# Reading a minibinder's interface with an HPt domain

Our starting design is a helical, 64-residue minibinder set against an HPt domain-containing protein from Verrucomicrobiota.

Target: MSNENLIDPEAIENLRALSPDDGDGFLRDIIGIYIEDTPKRVQEMKESLVAADQPKFTRAAHSIKGSSSNIGATEVRALAEKLEHDSRNNGLAGLEARIAQLEASFAATCVQLAKIVPQG

Starting binder: SSGKSVKELKKEIRELIKEEDEEFRKRVNKVIDNFEDPDEGDAAIKFLEKLVEATKEKIKKRNQ

Structure prediction before any mutation:
């Protein structure tokens, strides 16, 4: 039950309230942006680990945190926030498993988003 | 994209909504304030561009 609530419904309703019409076109566009962009930021984090590029890793985590906040993806946001904090303050050691955890959370989040507004 | 920065897009949105009611302004500001750094990535820019267009459309409908 709680795992099926990876999306904060108040965030979704706020985005609906900003829509110019009664349809979900705006919400669909915003969700689409999130779904398309997040895998690119995850790839940047993976590349940053290989390159030992701490600032690039931290910026990618920051970006996921921000976009997750707006869509209400609370678990992905929390994971990204911690990755941002830890990479900024403690470096890149031991983060591979946590990227995998974030990827799994994102995949589950996308399933819930598709139930809210189909992308296609 | 528009070629505009996050900072420029947030300023444009704040200008668009400055004469709208308090509840609408609070809702818009809540979402744009999640993007605090002009170095935010491509998703922030795309989100804000969509919000500019949605906001313009909503205000236009209110004036009809």
């Amino acid at each position: 039950m709680s795992n099926e609530n990876l999306i904060d419904p108040e965030a979704i309703e706020n985005l609906r309230a900003l829509s110019p019409d009664d349809g979900d076109g705006f919400l669909r566009d915003i969700i689409g942006i999130y779904i398309e962009d997040t895998p690119k930021r995850v790839q940047e984090m993976k590349e940053s680990l290989v390159a030992a590029d701490q600032p690039k890793f931290t910026r990618a985590a920051h970006s996921i945190k921000g976009s997750s906040s707006n869509i209400g993806a609370t678990e992905v946001r929390a994971l990204a926030e911690k990755l941002e904090h830890d990479s900024r303050n403690n470096g890149l050691a031991g983060l591979e498993a946590r990227i995998a955890q974030l990827e799994a959370s994102f995949a589950a989040t996308c399933v819930q988003l598709a139930k809210i507004v189909p992308q296609g | 994209s528009s070629g505009k920065s996050v900072k420029e897009l947030k300023k444009e949105i704040r200008e668009l909504i400055k004469e709208e009611d308090e509840e609408f302004r609070k809702r818009v500001n809540k979402v744009i304030d999640n993007f605090e750094d002009p170095d935010e990535g491509d998703a922030a820019i795309k989100f804000l561009e969509k919000l500019v267009e949605a906001t313009k459309e909503k205000i236009k409908k209110r004036n009809q």

The binder's second helix lays Phe24, Val28 and Val31 against target Leu18, while Arg27 and Asn34 hydrogen-bond to target Asn14 and Asn70, respectively. Its third helix covers target Phe26, Ile30 and Ile33, with a salt bridge from Lys50 to target Asp29.

Every structure and outcome here is a computed estimate, plausible but never measured. Each mutant is compared with the parent, meaning the best design so far, and all substitutions are in the binder.

## Arg27His

Q: How would Arg27His change the binder's engagement with the target?

A: It weakens predicted engagement. Arginine hydrogen-bonds to target Asn14 and rests against both Asn14 and Ala17. Histidine keeps only the Ala17 contact, suggesting that the shorter side chain misses a useful polar partner here.

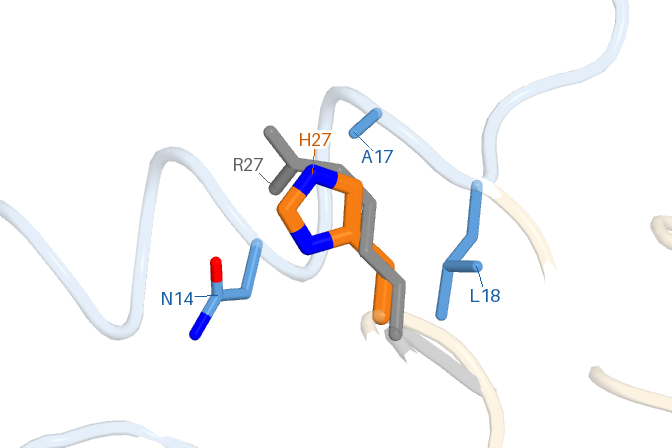
Arg27His beside target Asn14, Ala17 and Leu18, with the old side chain gray, the new one orange and target residues blue. Here and below, any dashes link polar atoms that lie close in one sampled model; the discussion ignores those that don't recur across predictions.

## Phe47Met

Q: Would Phe47Met make the binder better?

A: Probably not; the prediction looks unchanged. On helix 3, phenylalanine touches target Leu15, Ile30 and Asn70. Flexible methionine trades Leu15 for Ile33 and Tyr34, while binder Arg27 loses target Asn14. Gains and losses may cancel.

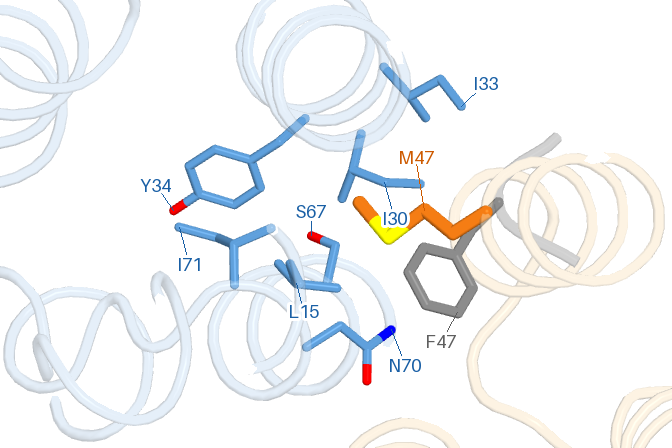
Phe47Met among target Leu15, Ile30, Ile33, Tyr34 and Asn70.

## Lys50Glu

Q: Is the interaction likely to be reinforced by Lys50Glu?

A: No, we expect it to be undermined. Contact with target Phe26 and Ile30 survives, but the salt bridge to Asp29 gives way to neighboring negative charges, which presumably repel.

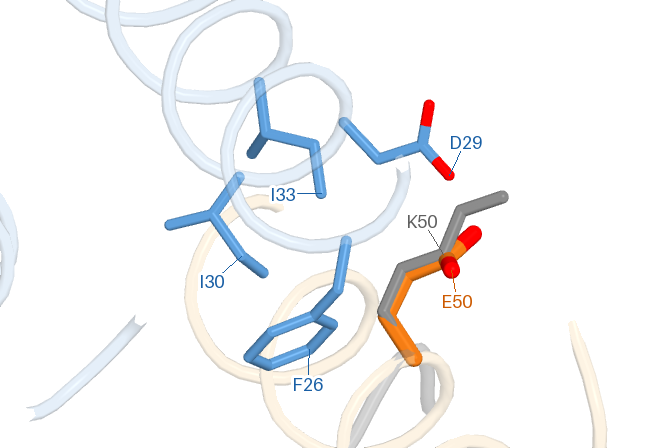
Lys50Glu near target Phe26, Asp29 and Ile30.

## Lys58Ala

Q: Quick check on Lys58Ala: gain, loss, or wash?

A: A predicted loss. Lysine, late in helix 3, hydrogen-bonds to the target backbone at Ala17 and Ser19; alanine only grazes Leu18. Binder Phe24 also leaves target Leu18, and binder Glu40 loses its bond to target His62, so the cost may be distributed.

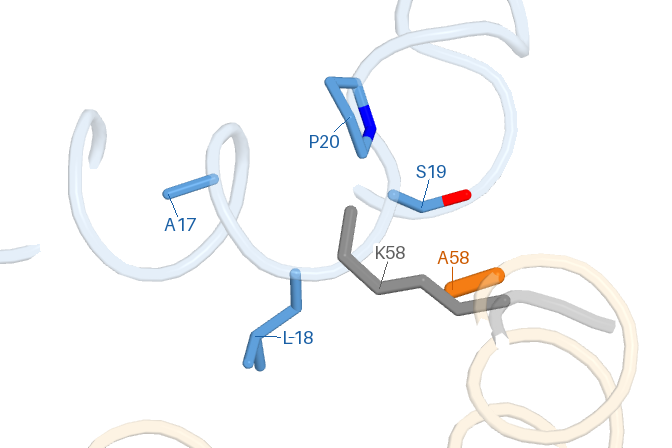
Lys58Ala alongside target Ala17, Leu18 and Ser19.

## Phe35Asn+Phe47Lys

Q: How would Phe35Asn+Phe47Lys affect engagement?

A: Modelled engagement stays about the same. Loop residue 35 nearly lets go of target Asn70, while Lys47 lies against target Ile30 and Ile33, probably using its hydrocarbon stem. A new salt bridge from binder Asp39 to target Arg59 may help offset the missing rings.

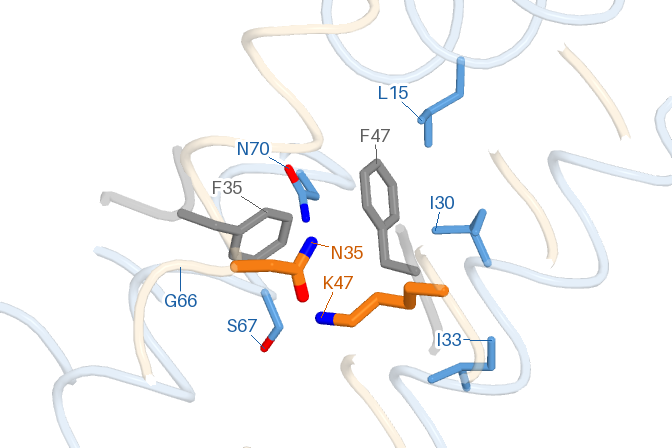
Phe35Asn+Phe47Lys with target Leu15, Ile30, Ile33 and Asn70.

## Asn34His+Lys46Tyr

Q: Would Asn34His+Lys46Tyr improve the binder?

A: Probably not; it is predicted to be worse. Histidine touches target Ser69 and Asn70 but lacks asparagine's hydrogen bond. Tyrosine keeps the contact with target Ile33 and removes a positive charge near target Lys40. The lost bond is a reasonable suspect, though we cannot separate the substitutions.

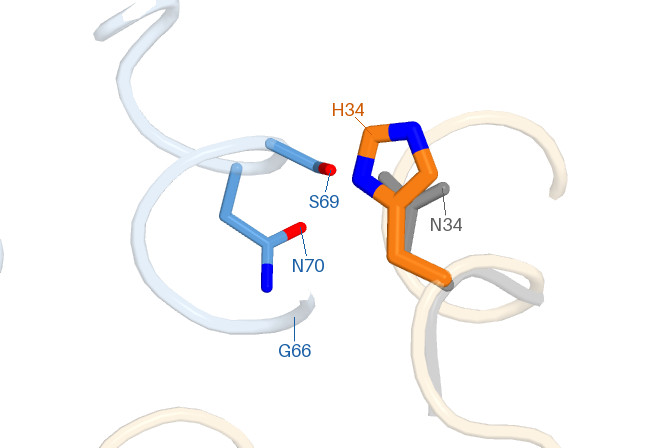
Asn34His beside target Gly66, Ser69 and Asn70.

## Lys58Ser

Q: Is Lys58Ser likely to reinforce the interaction?

A: No, the computed interaction is much as it was. Like alanine, serine gives up the bonds to the target backbone. This time binder Lys30 gains a salt bridge to target Glu10, possibly compensating, although binder Arg27 loses target Asn14. Lysine's backbone bonds appear dispensable in some settings.

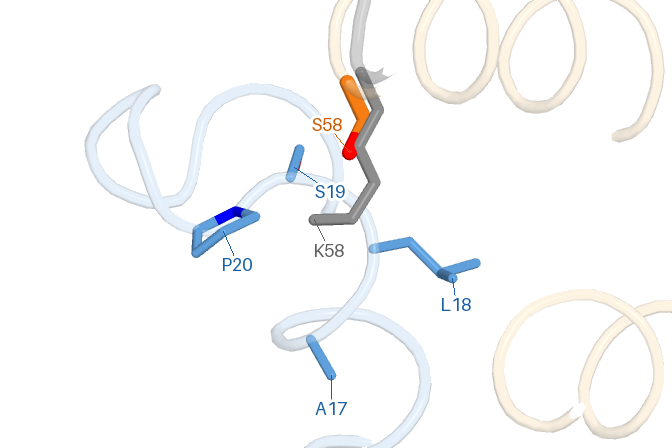
Lys58Ser near target Ala17, Leu18 and Ser19.

## Phe24Leu+Lys50His

Q: Gain, loss, or wash for Phe24Leu+Lys50His?

A: A loss is expected. Leucine fails to hold target Leu18, and histidine touches target Asp29 without a salt bridge. The hydrogen bonds to target Asn14 and Asn70 also disappear. Either substitution could be responsible.

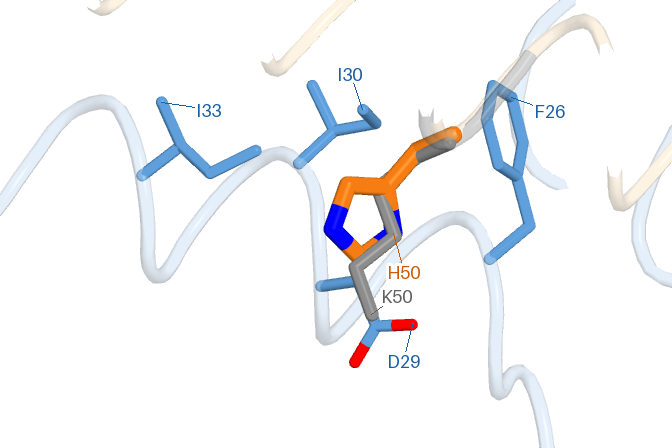
Lys50His with target Phe26, Asp29 and Ile33.

## Glu57His

Q: What would Glu57His do to engagement?

A: It weakens it, by prediction. Both side chains lean on Pro20 in a target loop, and binder Lys61 even gains a salt bridge to target Asp21. The contacts do not explain this result.

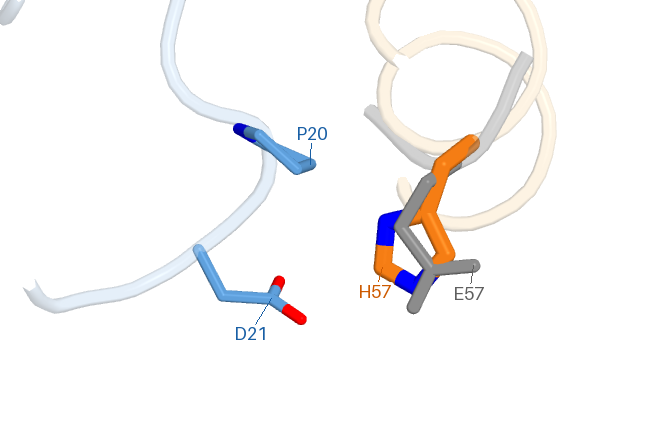
Glu57His next to target Pro20 and Asp21.

## Phe47Ile

Q: Would Phe47Ile make the binder better?

A: Probably, yes; the prediction improves, and this mutant becomes the parent. Isoleucine gives up target Leu15 and Asn70, keeps Ile30 and adds Ile33. Methionine and lysine reach those two isoleucines too, so the advantage may lie in a compact, branched shape. Binder Arg27 and Lys30 also gain contact with target Leu18 and Asn14, respectively.

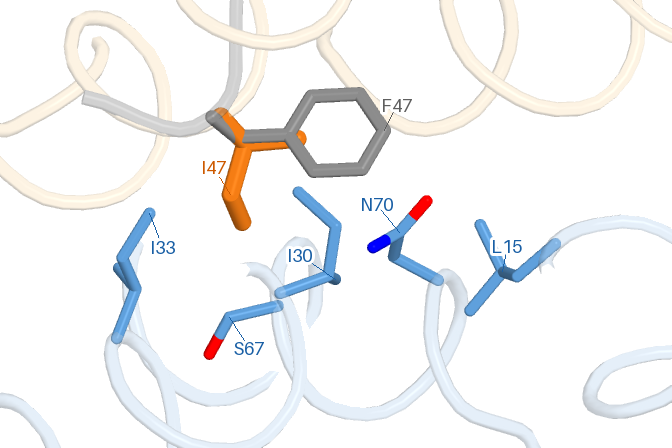
Phe47Ile among target Leu15, Ile30, Ile33 and Asn70.

## Arg27Ser

Q: Is the interaction likely to be reinforced by Arg27Ser?

A: No, it is predicted to suffer. The parent's arginine spans target Asn14, Ala17 and Leu18, with backbone and side-chain hydrogen bonds to Asn14. Serine merely brushes Leu18 and seems too short to take over.

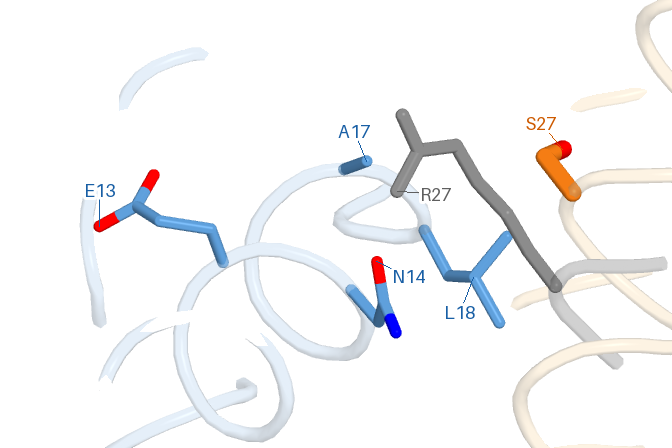
Arg27Ser alongside target Asn14, Ala17 and Leu18.

## Phe24Trp

Q: Quick check on Phe24Trp: gain, loss, or wash?

A: A computed wash. The larger ring only skims target Leu18, where phenylalanine sits snugly. Extra bulk apparently finds nothing more to cover.

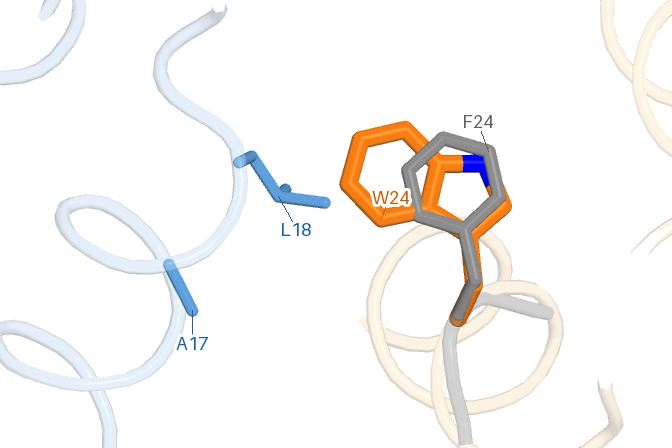
Phe24Trp beside target Ala17 and Leu18.

## Lys11Glu+Asp42Pro

Q: How would Lys11Glu+Asp42Pro change engagement?

A: It strengthens predicted engagement, and both substitutions join Phe47Ile in the parent. Position 11, on helix 1, makes no lasting target contact before or after. Asp42 hardly reaches target Asp37, whereas Pro42 rests on target Arg41. Nearby, binder Asn34 bonds to target Ser69, and binder Gly41 makes a backbone hydrogen bond to target Ser63.

Proline may steady the start of helix 3, and it removes a negative charge near target Asp37. Still, neither substitution appears alone, so the credit stays with the pair.

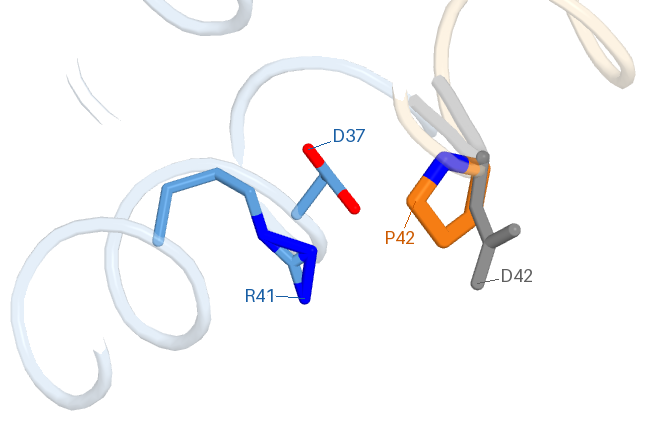
Asp42Pro near target Asp37 and Arg41.

## Phe24Trp+Val28Ala

Q: Would Phe24Trp+Val28Ala give a better binder?

A: Probably not; it is modelled as about equal. Tryptophan takes over phenylalanine's contact with target Leu18. Residue 28 scarcely meets that leucine as either valine or alanine, so trimming it plausibly costs little.

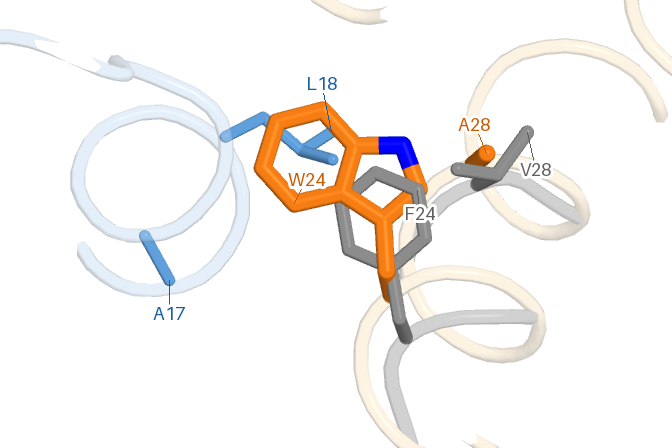
Phe24Trp+Val28Ala with target Ala17 and Leu18.

## Phe24Trp+Asn34Asp

Q: Is Phe24Trp+Asn34Asp likely to reinforce the interaction?

A: No, we expect it to weaken. Aspartate keeps the hydrogen bond to target Ser69 but loses the close fit against Ser69 and Asn70. Tryptophan only grazes target Leu18, and binder Arg27 releases target Asn14. Since tryptophan is tolerated in other mutants, suspicion falls on aspartate or the combination.

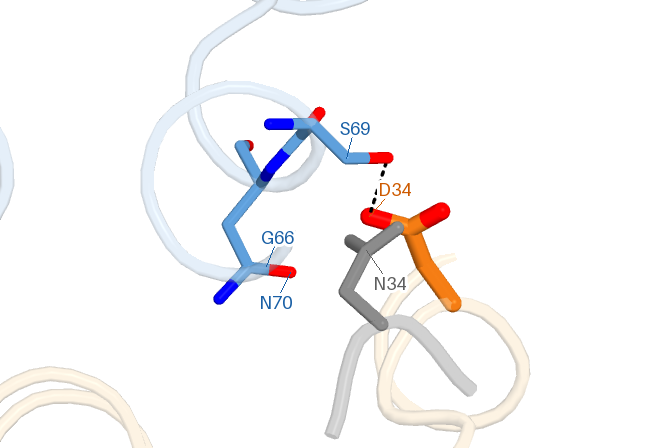
Asn34Asp next to target Gly66, Ser69 and Asn70.

## Arg27His in the current parent

Q: Now take Arg27His in this parent: gain, loss, or wash?

A: A predicted wash. Here histidine retains arginine's hydrogen bonds to target Asn14 and its contacts with Ala17 and Leu18. In the starting design it loses Asn14 and fares worse, which suggests that the interaction matters more than the residue supplying it.

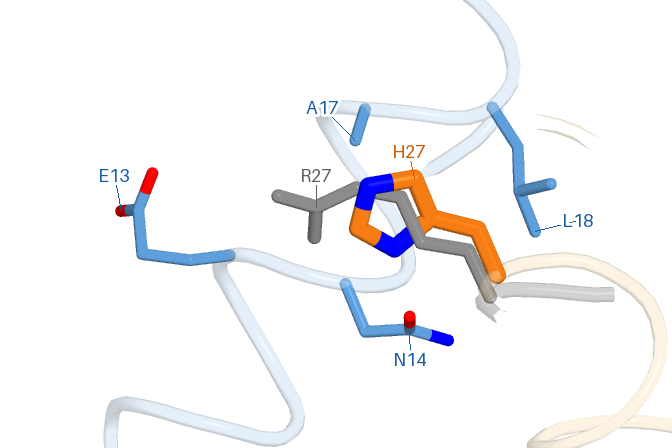
Arg27His with target Glu13, Asn14, Ala17 and Leu18.

## Asp21Pro+Val28Ala

Q: How would Asp21Pro+Val28Ala alter engagement?

A: Predicted engagement falls sharply. Binder residue 21 has no stable target contact in either form, and Ala28 actually settles against target Leu18. However, binder Arg27 loses its backbone hydrogen bond to target Asn14 and its packing against Asn14 and Leu18. Because Val28Ala is tolerated alongside Phe24Trp, one plausible reading is that proline distorts the loop leading into helix 2.

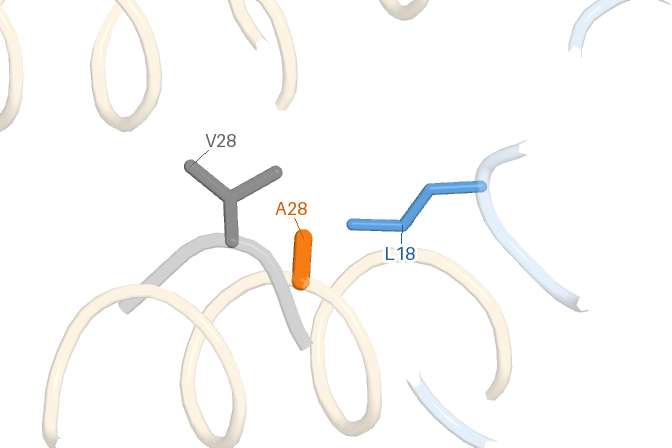
Val28Ala beside target Leu18.

## Lys11Glu+Asp42Pro+Phe47Ile

The best design carries these three substitutions and is predicted to be far better than the start.

Final binder: SSGKSVKELKEEIRELIKEEDEEFRKRVNKVIDNFEDPDEGPAAIKILEKLVEATKEKIKKRNQ

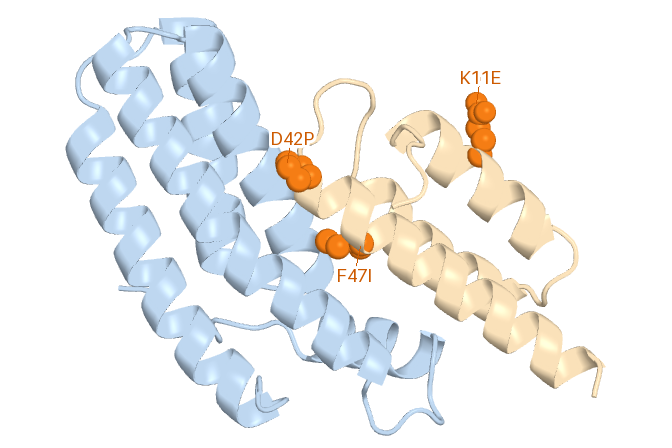
The final complex, with the target pale blue, the binder pale orange and the side chains of Lys11Glu+Asp42Pro+Phe47Ile as orange spheres.

## What does this target want from a binder?

On helix 3, the predictions favor a compact, branched hydrophobic residue at 47, against target Ile30 and Ile33. They also favor lysine at 50, whose stem can cover target Phe26 and Ile30 while its charge pairs with Asp29. Proline at 42, beside target Arg41, is favored together with glutamate at 11.

On helix 2, they favor a side chain at 27 that hydrogen-bonds to target Asn14, with arginine more dependable than histidine, although some mutants lose that bond without penalty. Phenylalanine at 24 suffices for target Leu18. Neutral asparagine at 34 seems to suit target Ser69 and Asn70, on evidence from paired substitutions only.

The predictions discourage a negative charge at binder position 50, serine at 27, histidine at 57, alanine at 58 and, most strongly, proline at 21 combined with alanine at 28. Judge each substitution in its own parent, since the same side chain can miss a partner in one design and reach it in another.